# Fitting a nanobody to a PqqD family protein

How does a binder cover a surface that is both oily and charged? This site, on a PqqD family protein from a Rhodospirillaceae bacterium, places hydrophobic side chains beside an arginine and several acidic residues. Burying the former is generally favorable, while burying a charge without a partner is costly.

Target sequence: MSRYRRRPGINETPVEEELFLIAGDSGDIFHLDQLAMSIWRALEQPSSIAELSALFAEAFPDVDPGILTKDLAAAIETLLNGDLIEVCD

Starting nanobody (VHH) sequence: QVQLVESGGGLVQSGDSLRLSCTASGRLSRLLSVGWYRQAPGKRRELVADINFLGNTLYADSVKGRFTISRDNTKDTVYLQMNSLKPEDTAVYYCNAFSLKKRENYWGKGTQVTVSS

The predicted pose of the binder on its target:
């Protein structure tokens, strides 16, 4: 299972009622939905999809765990495509 | 359905402190994030502080070092400790929470904070 972590140099920047991530090296600006943002913040601690699924499932037992795991995997894909996170050991 | 009730607003002098409370009608621990927003007359509403289910916090640059957000899941309450208040902090302060199950934001009705010079 791959583990993921935040890439360095990404800044959380509130502007009015919105929250953006800004890559310090490229200046690229990202707006994530609330789930993707929460996953990005959780990846301060390097984690696999299985580890994230367990973390969220324990916190939100009223959410279907199959749907949750699928949504977490999709959010990881979005974060990877944006170069906001990276694979690590 | 989650309802959020703010309290603790009022009229204070510049340099004073206030503590706002936001109490959730359901379990606070079931919310992905809870935050404080404020809106001054003639301005757009802006994020002040946010705390997620993991305890990660975020602050607007204008309040860093002066405001502290915290949560107490046993009381289903999120707090905003506001120190060194300035007239520029005058606004209606709203509590907001996001429910992962519902994929919805819930807003309180707001509490007025007025800081005189």
């Amino acid at each position: 299972m791959s583990r993921y972590r935040r890439r360095p140099g990404i800044n959380e920047t509130p502007v009015e009622e919105e929250l953006f991530l800004i890559a310090g090296d490229s200046g690229d600006i990202f707006h994530l939905d609330q789930l993707a943002m929460s996953i990005w913040r959780a990846l301060e601690q390097p984690s696999s999809i299985a580890e994230l699924s367990a973390l969220f499932a324990e916190a939100f037992p009223d959410v279907d765990p199959g749907i949750l795991t699928k949504d977490l995997a999709a959010a990881i894909e979005t974060l990877l495509n944006g170069d906001l996170i990276e694979v690590c050991d | 359905q989650v309802q959020l009730v703010e309290s603790g607003g009022g009229l204070v002098q510049s340099g004073d402190s206030l503590r706002l409370s936001c109490t959730a009608s359901g379990r606070l621990s079931r919310l992905l994030s809870v935050g404080w927003y404020r809106q001054a007359p003639g301005k757009r509403r802006e994020l002040v502080a946010d705390i997620n289910f993991l305890g990660n916090t975020l602050y607007a640059d204008s309040v860093k070092g002066r405001f502290t957000i915290s949560r107490d899941n046993t009381k289903d309450t999120v707090y905003l400790q506001m120190n060194s208040l300035k007239p520029e902090d005058t606004a209606v302060y709203y509590c907001n929470a996001f429910s992962l199950k519902k994929r919805e934001n819930y807003w309180g009705k707001g509490t007025q904070v007025t800081v005189s010079s």

All structures and binding outcomes here are computed, and none is measured experimentally. Residues are numbered sequentially along each chain, not by an antibody scheme. Every substitution is in the binder, and each mutant is built on and compared with the template, the best design so far.

## Mutant 1

What does F98W, in CDR3, do to the starting design?

Result: Predicted binding is essentially unchanged, so the template stays. Tryptophan rests against target Q34 just as phenylalanine does, and the larger ring finds no new partner.

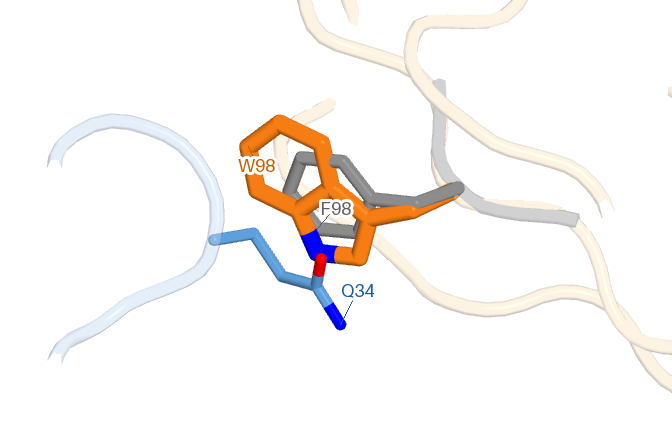
F98W beside target Q34, with the old side chain gray, the new one orange and the target blue. Dashes in these pictures mark polar contacts in a single prediction; the discussion ignores those that don't recur across predictions.

## Mutant 2

How does N105D, also in CDR3, fare?

Result: It brings a large predicted loss. The template's N105 hydrogen-bonds to target Q34, whereas the mutant cannot be placed reliably. Aspartate cannot donate a hydrogen bond and adds negative charge near an acidic target, and either could matter.

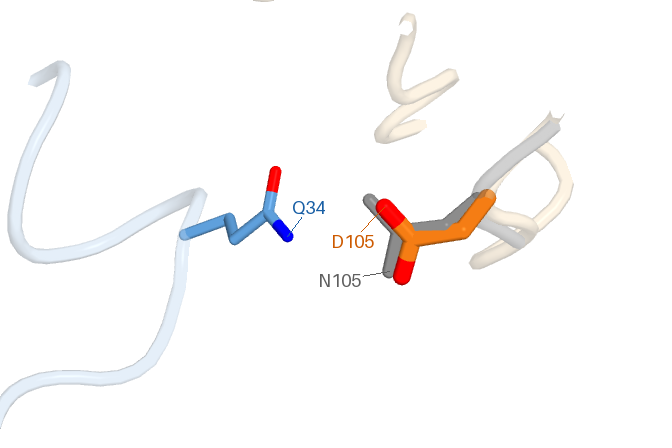
N105D overlaid on the template's pose, with target Q34.

## Mutant 3

What follows from combining N52E in CDR2 with L100R in CDR3?

Result: The predicted loss is large, with no dependable binding geometry. In the template, N52 lies against target R41, and L100 against target F60 and V63. Arginine seems ill suited to that oily patch, but the substitutions are not tested apart.

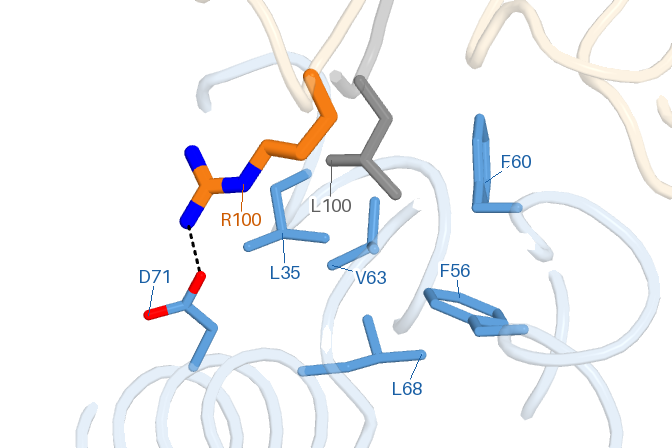
L100R with target L35, F56, F60, V63, L68 and D71.

## Mutant 4

What happens when R30D reverses a charge in CDR1?

Result: The model predicts a loss. R30 lies along target P61, while the shorter aspartate only grazes target F60. Lost packing may be responsible, as may repulsion from nearby target D62.

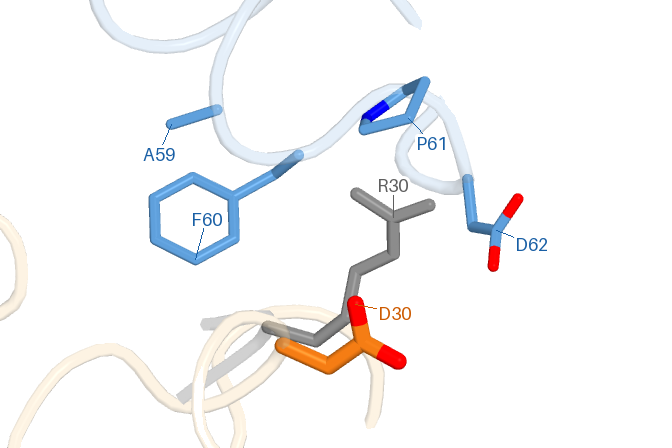
R30D with target A59, F60, P61 and D62.

## Mutant 5

How do N52Y and F53W, together in CDR2, compare with the template?

Result: They give a large predicted loss. N52 normally meets target R41, and F53 nestles against target F56, A59 and F60. The mutant's placement is uncertain. Enlarging both neighbors may crowd the interface, though neither can be singled out.

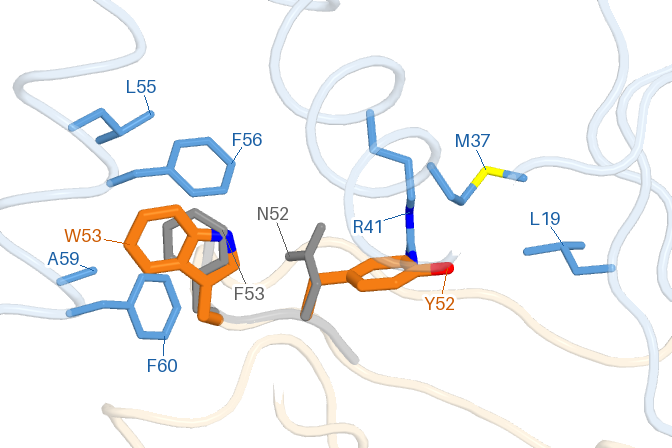
N52Y and F53W overlaid on the template's pose, with target R41, F56, A59 and F60.

## Mutant 6

What is the effect of F98S in CDR3?

Result: A predicted loss follows. Serine hydrogen-bonds to target Q34, where phenylalanine offers a flat face. Since tryptophan is tolerated, a broad ring against this glutamine appears worth more than a small polar contact.

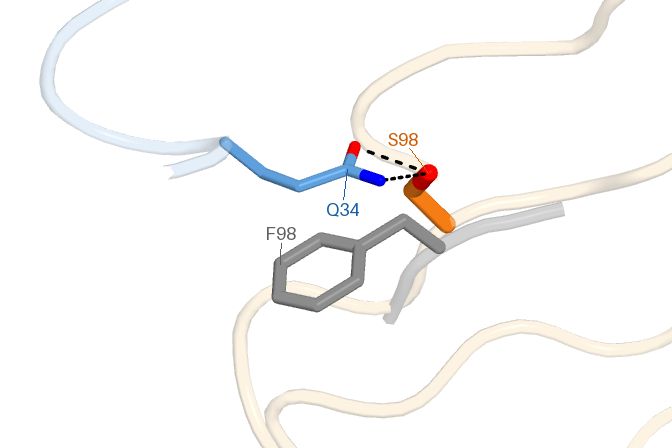
F98S beside target Q34.

## Mutant 7

Where does pairing F53Y in CDR2 with N105L in CDR3 lead?

Result: The pair shows a predicted loss. Tyrosine keeps phenylalanine's contacts with target F56, A59 and F60, but leucine gives up the hydrogen bond to target Q34 and scarcely reaches it. That missing bond is a plausible cause, although tyrosine's hydroxyl could also carry a cost.

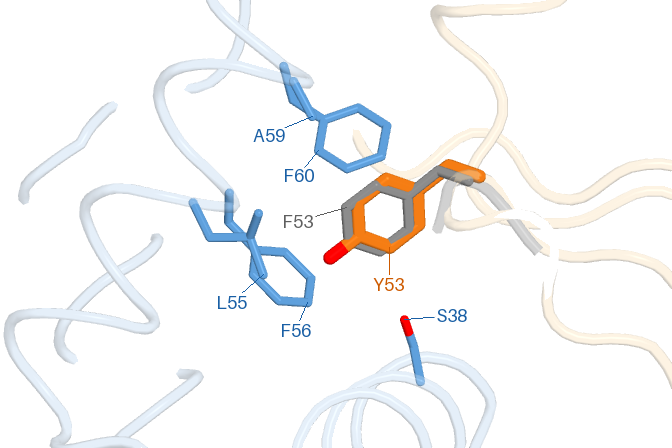
F53Y with target S38, L55, F56, A59 and F60.

## Mutant 8

What do F53L in CDR2 and F98D in CDR3 do together?

Result: Predicted binding suffers a large loss, and the model finds no convincing arrangement. The mutant removes both the ring against target F56, A59 and F60 and the ring against target Q34. Each could contribute, as could the added negative charge.

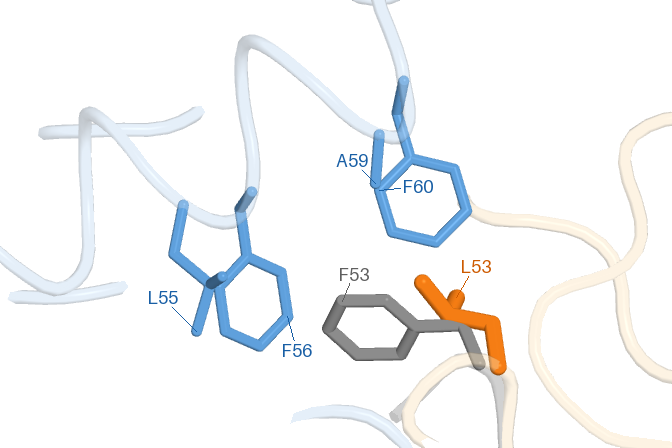
F53L overlaid on the template's pose, with target L55, F56, A59 and F60.

## Mutant 9

How does CDR2 respond to F53D with L54V?

Result: The outcome is a large predicted loss, without a trustworthy complex. In the template, F53 and L54 together cover target A42, L55, F56, A59 and F60. A carboxylate and a shorter branched side chain probably cover this hydrophobic surface poorly.

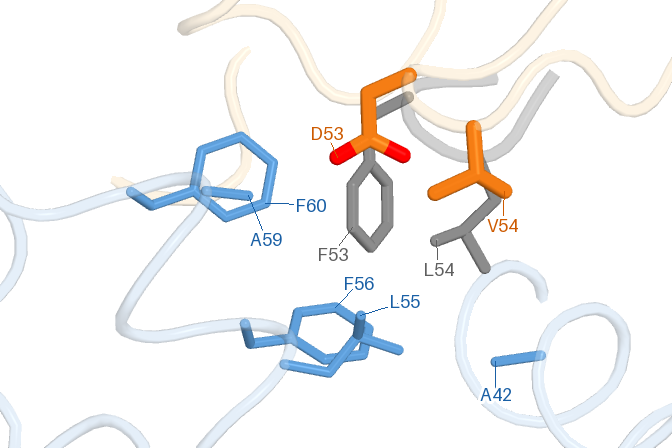
F53D and L54V overlaid on the template's pose, with target A42, L55, F56, A59 and F60.

## Mutant 10

What does D50Q, in CDR2, change?

Result: This single substitution causes a large predicted loss. D50 forms a salt bridge with target R41, which neutral glutamine cannot reproduce, and the mutant has no well-defined position on the target. The charge pair likely anchors the binder.

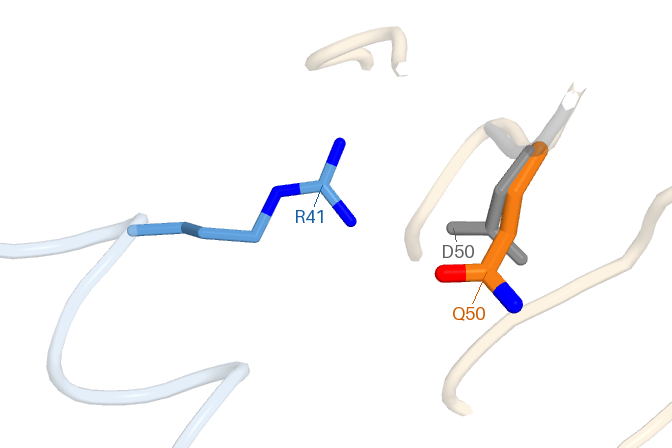
D50Q overlaid on the template's pose, with target R41.

## Mutant 11

What comes of S33K in CDR1?

Result: A large loss is predicted. S33 only brushes target Q34. Lysine packs against target E58 and forms a salt bridge with it, but the binder now sits differently. The long side chain may not fit the original arrangement, and the new charge pair does not compensate.

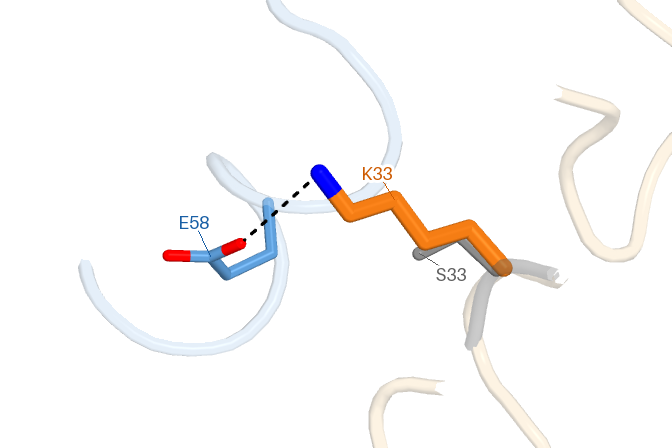
S33K with target E58, the old binder overlaid on the new pose.

## Mutant 12

How does the CDR2 combination of N52D and F53G perform?

Result: It produces a large predicted loss. D52 turns simple contact with target R41 into a salt bridge, but glycine abandons target F56 and A59 and hardly meets F60. Binder L32 picks up target L35, while binder L54 trades target A42 for F56. Removing the ring plausibly outweighs any benefit from the charge pair.

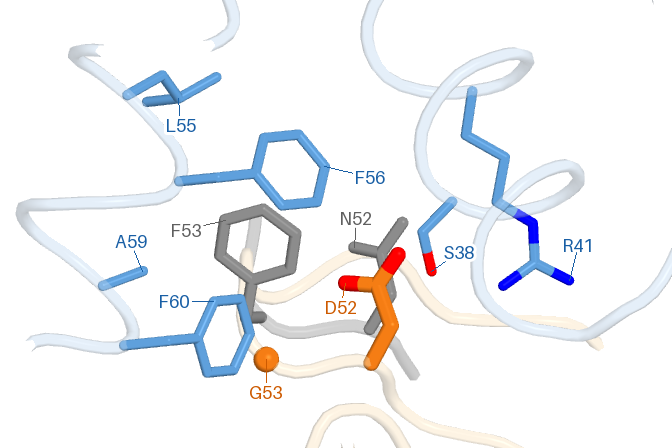
N52D and F53G with target S38, R41, L55, F56, A59 and F60.

## Mutant 13

What does lengthening a CDR2 side chain through N56Q do?

Result: It yields a predicted gain, and this mutant becomes the template. Like asparagine, glutamine packs against target R41 and hydrogen-bonds to it through the binder backbone. It adds hydrogen bonds to the backbone of target R41 and to target E44, probably because the extra methylene brings its amide within reach.

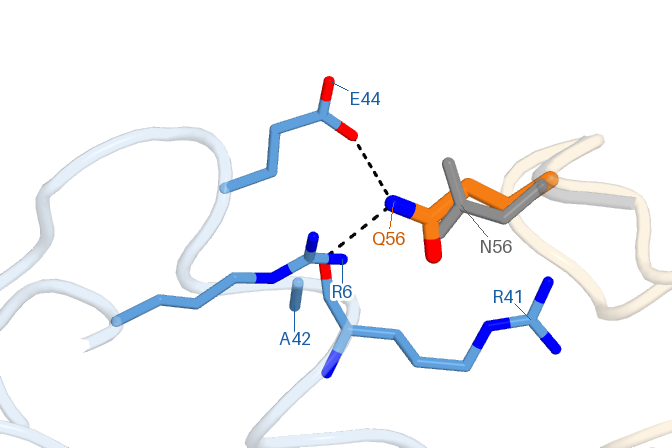
N56Q with target R6, R41, A42 and E44.

## Mutant 14

With Q56 in place, what is the effect of F53M in CDR2?

Result: There is a large predicted loss. Methionine keeps the contacts with target F56, A59 and F60 and even adds target L55, so contacts alone do not explain this. A rigid ring may suit the target's aromatic residues better than a flexible chain.

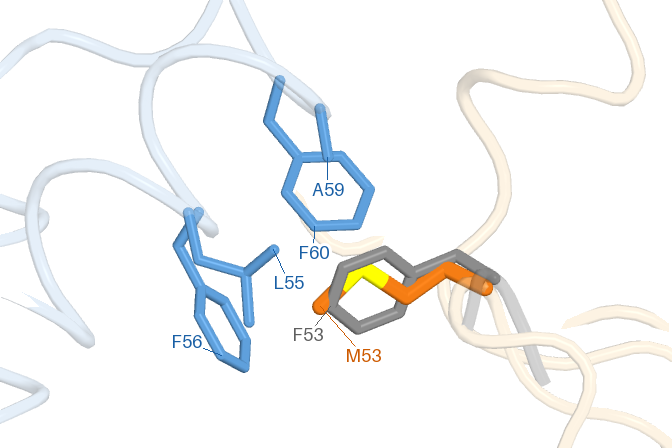
F53M with target L55, F56, A59 and F60.

## Mutant 15

How does L32V, in CDR1, compare?

Result: The mutant registers a predicted loss. Leucine spans target Q34, S38 and F60, while valine retains only F60. Both are hydrophobic, so reach and shape seem to make the difference.

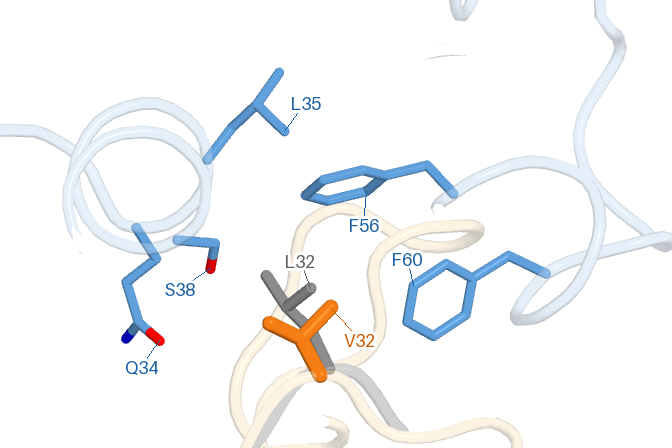
L32V with target Q34, L35, S38, F56 and F60.

## Mutant 16

What happens with R30L in CDR1 and L100I in CDR3?

Result: Together they incur a large predicted loss. Position 30 leaves target P61 and only skims F60 and D62. Position 100 keeps target F60 but exchanges L35 for F56, and binder N52 settles closer to target R41. Losing the proline contact echoes R30D, though isoleucine's different branching may also matter.

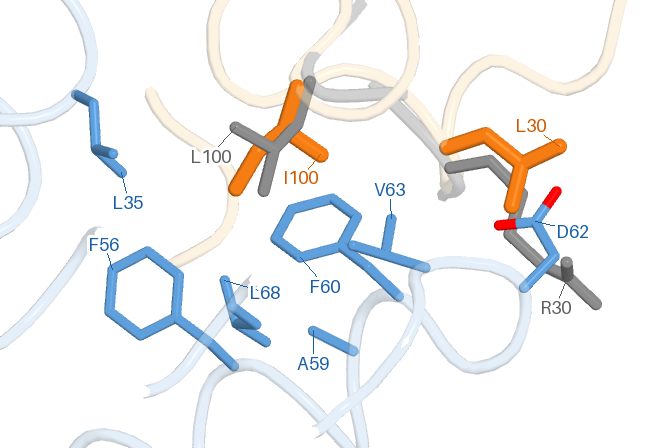
R30L and L100I with target L35, F56, F60, D62 and V63.

## Mutant 17

What do F53P and Q56L do to CDR2?

Result: The prediction is a large loss, with the binder's placement unresolved. Proline removes the ring facing target F56, A59 and F60 and constrains the backbone. Leucine cannot make glutamine's side-chain hydrogen bonds to target R41 and E44. Their separate costs are unknown.

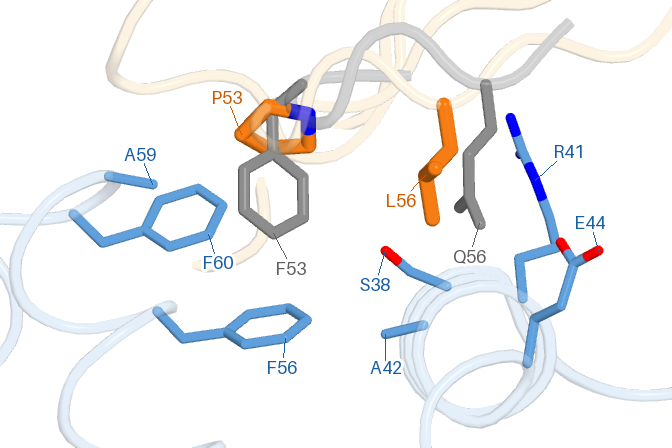
F53P and Q56L with target R41, E44, F56, A59 and F60.

## Mutant 18

How does N52E fare alongside L58F, both in CDR2?

Result: The pair gives a predicted gain and becomes the template. Where N52 makes only glancing contact with target R41, E52 packs against target R41 and S38, forming a salt bridge with the former and a hydrogen bond with the latter. F58 keeps leucine's contacts with target E12 and L19 and adds P14, while binder L47 gains target L19.

In exchange, binder L54 leaves target A42 and L55, and the backbone of binder Q56 no longer hydrogen-bonds to target R41. Neither substitution can be credited alone, but the outcome suggests that L100R is the main liability in mutant 3.

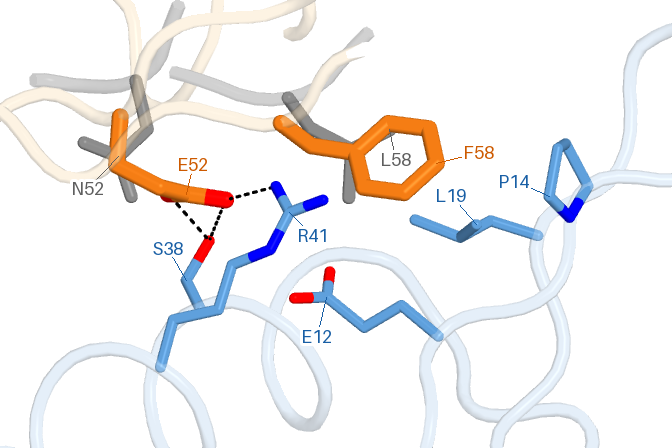
N52E and L58F with target E12, P14, L19, S38 and R41.

## The final design

Mutant 18, carrying N52E, N56Q and L58F, is the best overall. It shows a large predicted gain over the starting design, and its interface is modelled with confidence.

Final sequence: QVQLVESGGGLVQSGDSLRLSCTASGRLSRLLSVGWYRQAPGKRRELVADIEFLGQTFYADSVKGRFTISRDNTKDTVYLQMNSLKPEDTAVYYCNAFSLKKRENYWGKGTQVTVSS

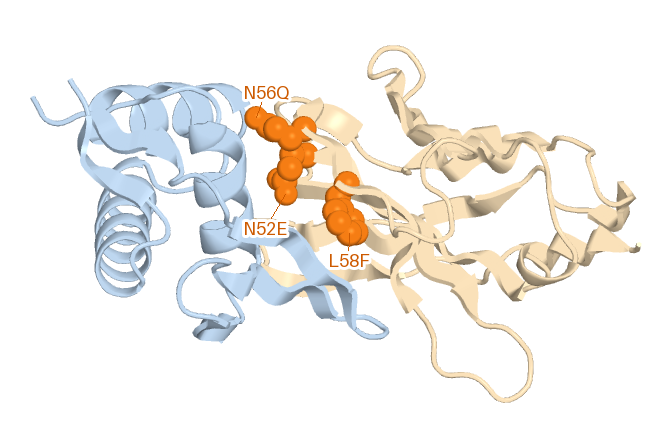
The final complex, with the target pale blue, the binder pale orange and side chains that differ from the start as orange spheres.

## What this target wants

Around target R41, the predictions favor acidic partners: binder D50, joined in the best design by E52. They prefer glutamine to asparagine at binder position 56, although only its packing against R41 persists in the final model.

On the hydrophobic patch around target F60, they favor phenylalanine at binder position 53 and leucines at 32 and 100, with binder R30 against target P61. Every mutant replacing F53 shows a predicted loss, though only F53M tests that position alone. Target Q34 appears to suit an aromatic ring at binder position 98. Asparagine remains the preference at binder position 105, though its hydrogen bond is absent from the final model.

Binder F58 covers target E12, P14 and L19. The framework, through binder Y37 and R44 to L47, holds target E16 and E17 with packing, salt bridges and backbone hydrogen bonds, while binder K101 and R103 meet target D62 and D71. These framework and basic CDR3 residues remain untested by substitution.

The predictions argue against neutralizing binder D50, shrinking L32 or F98, placing lysine at 33 or aspartate at 30 or 105, and probably against charges on the oily patch. An added contact is no guarantee of a predicted gain when it costs a well-fitting ring or shifts the whole binder.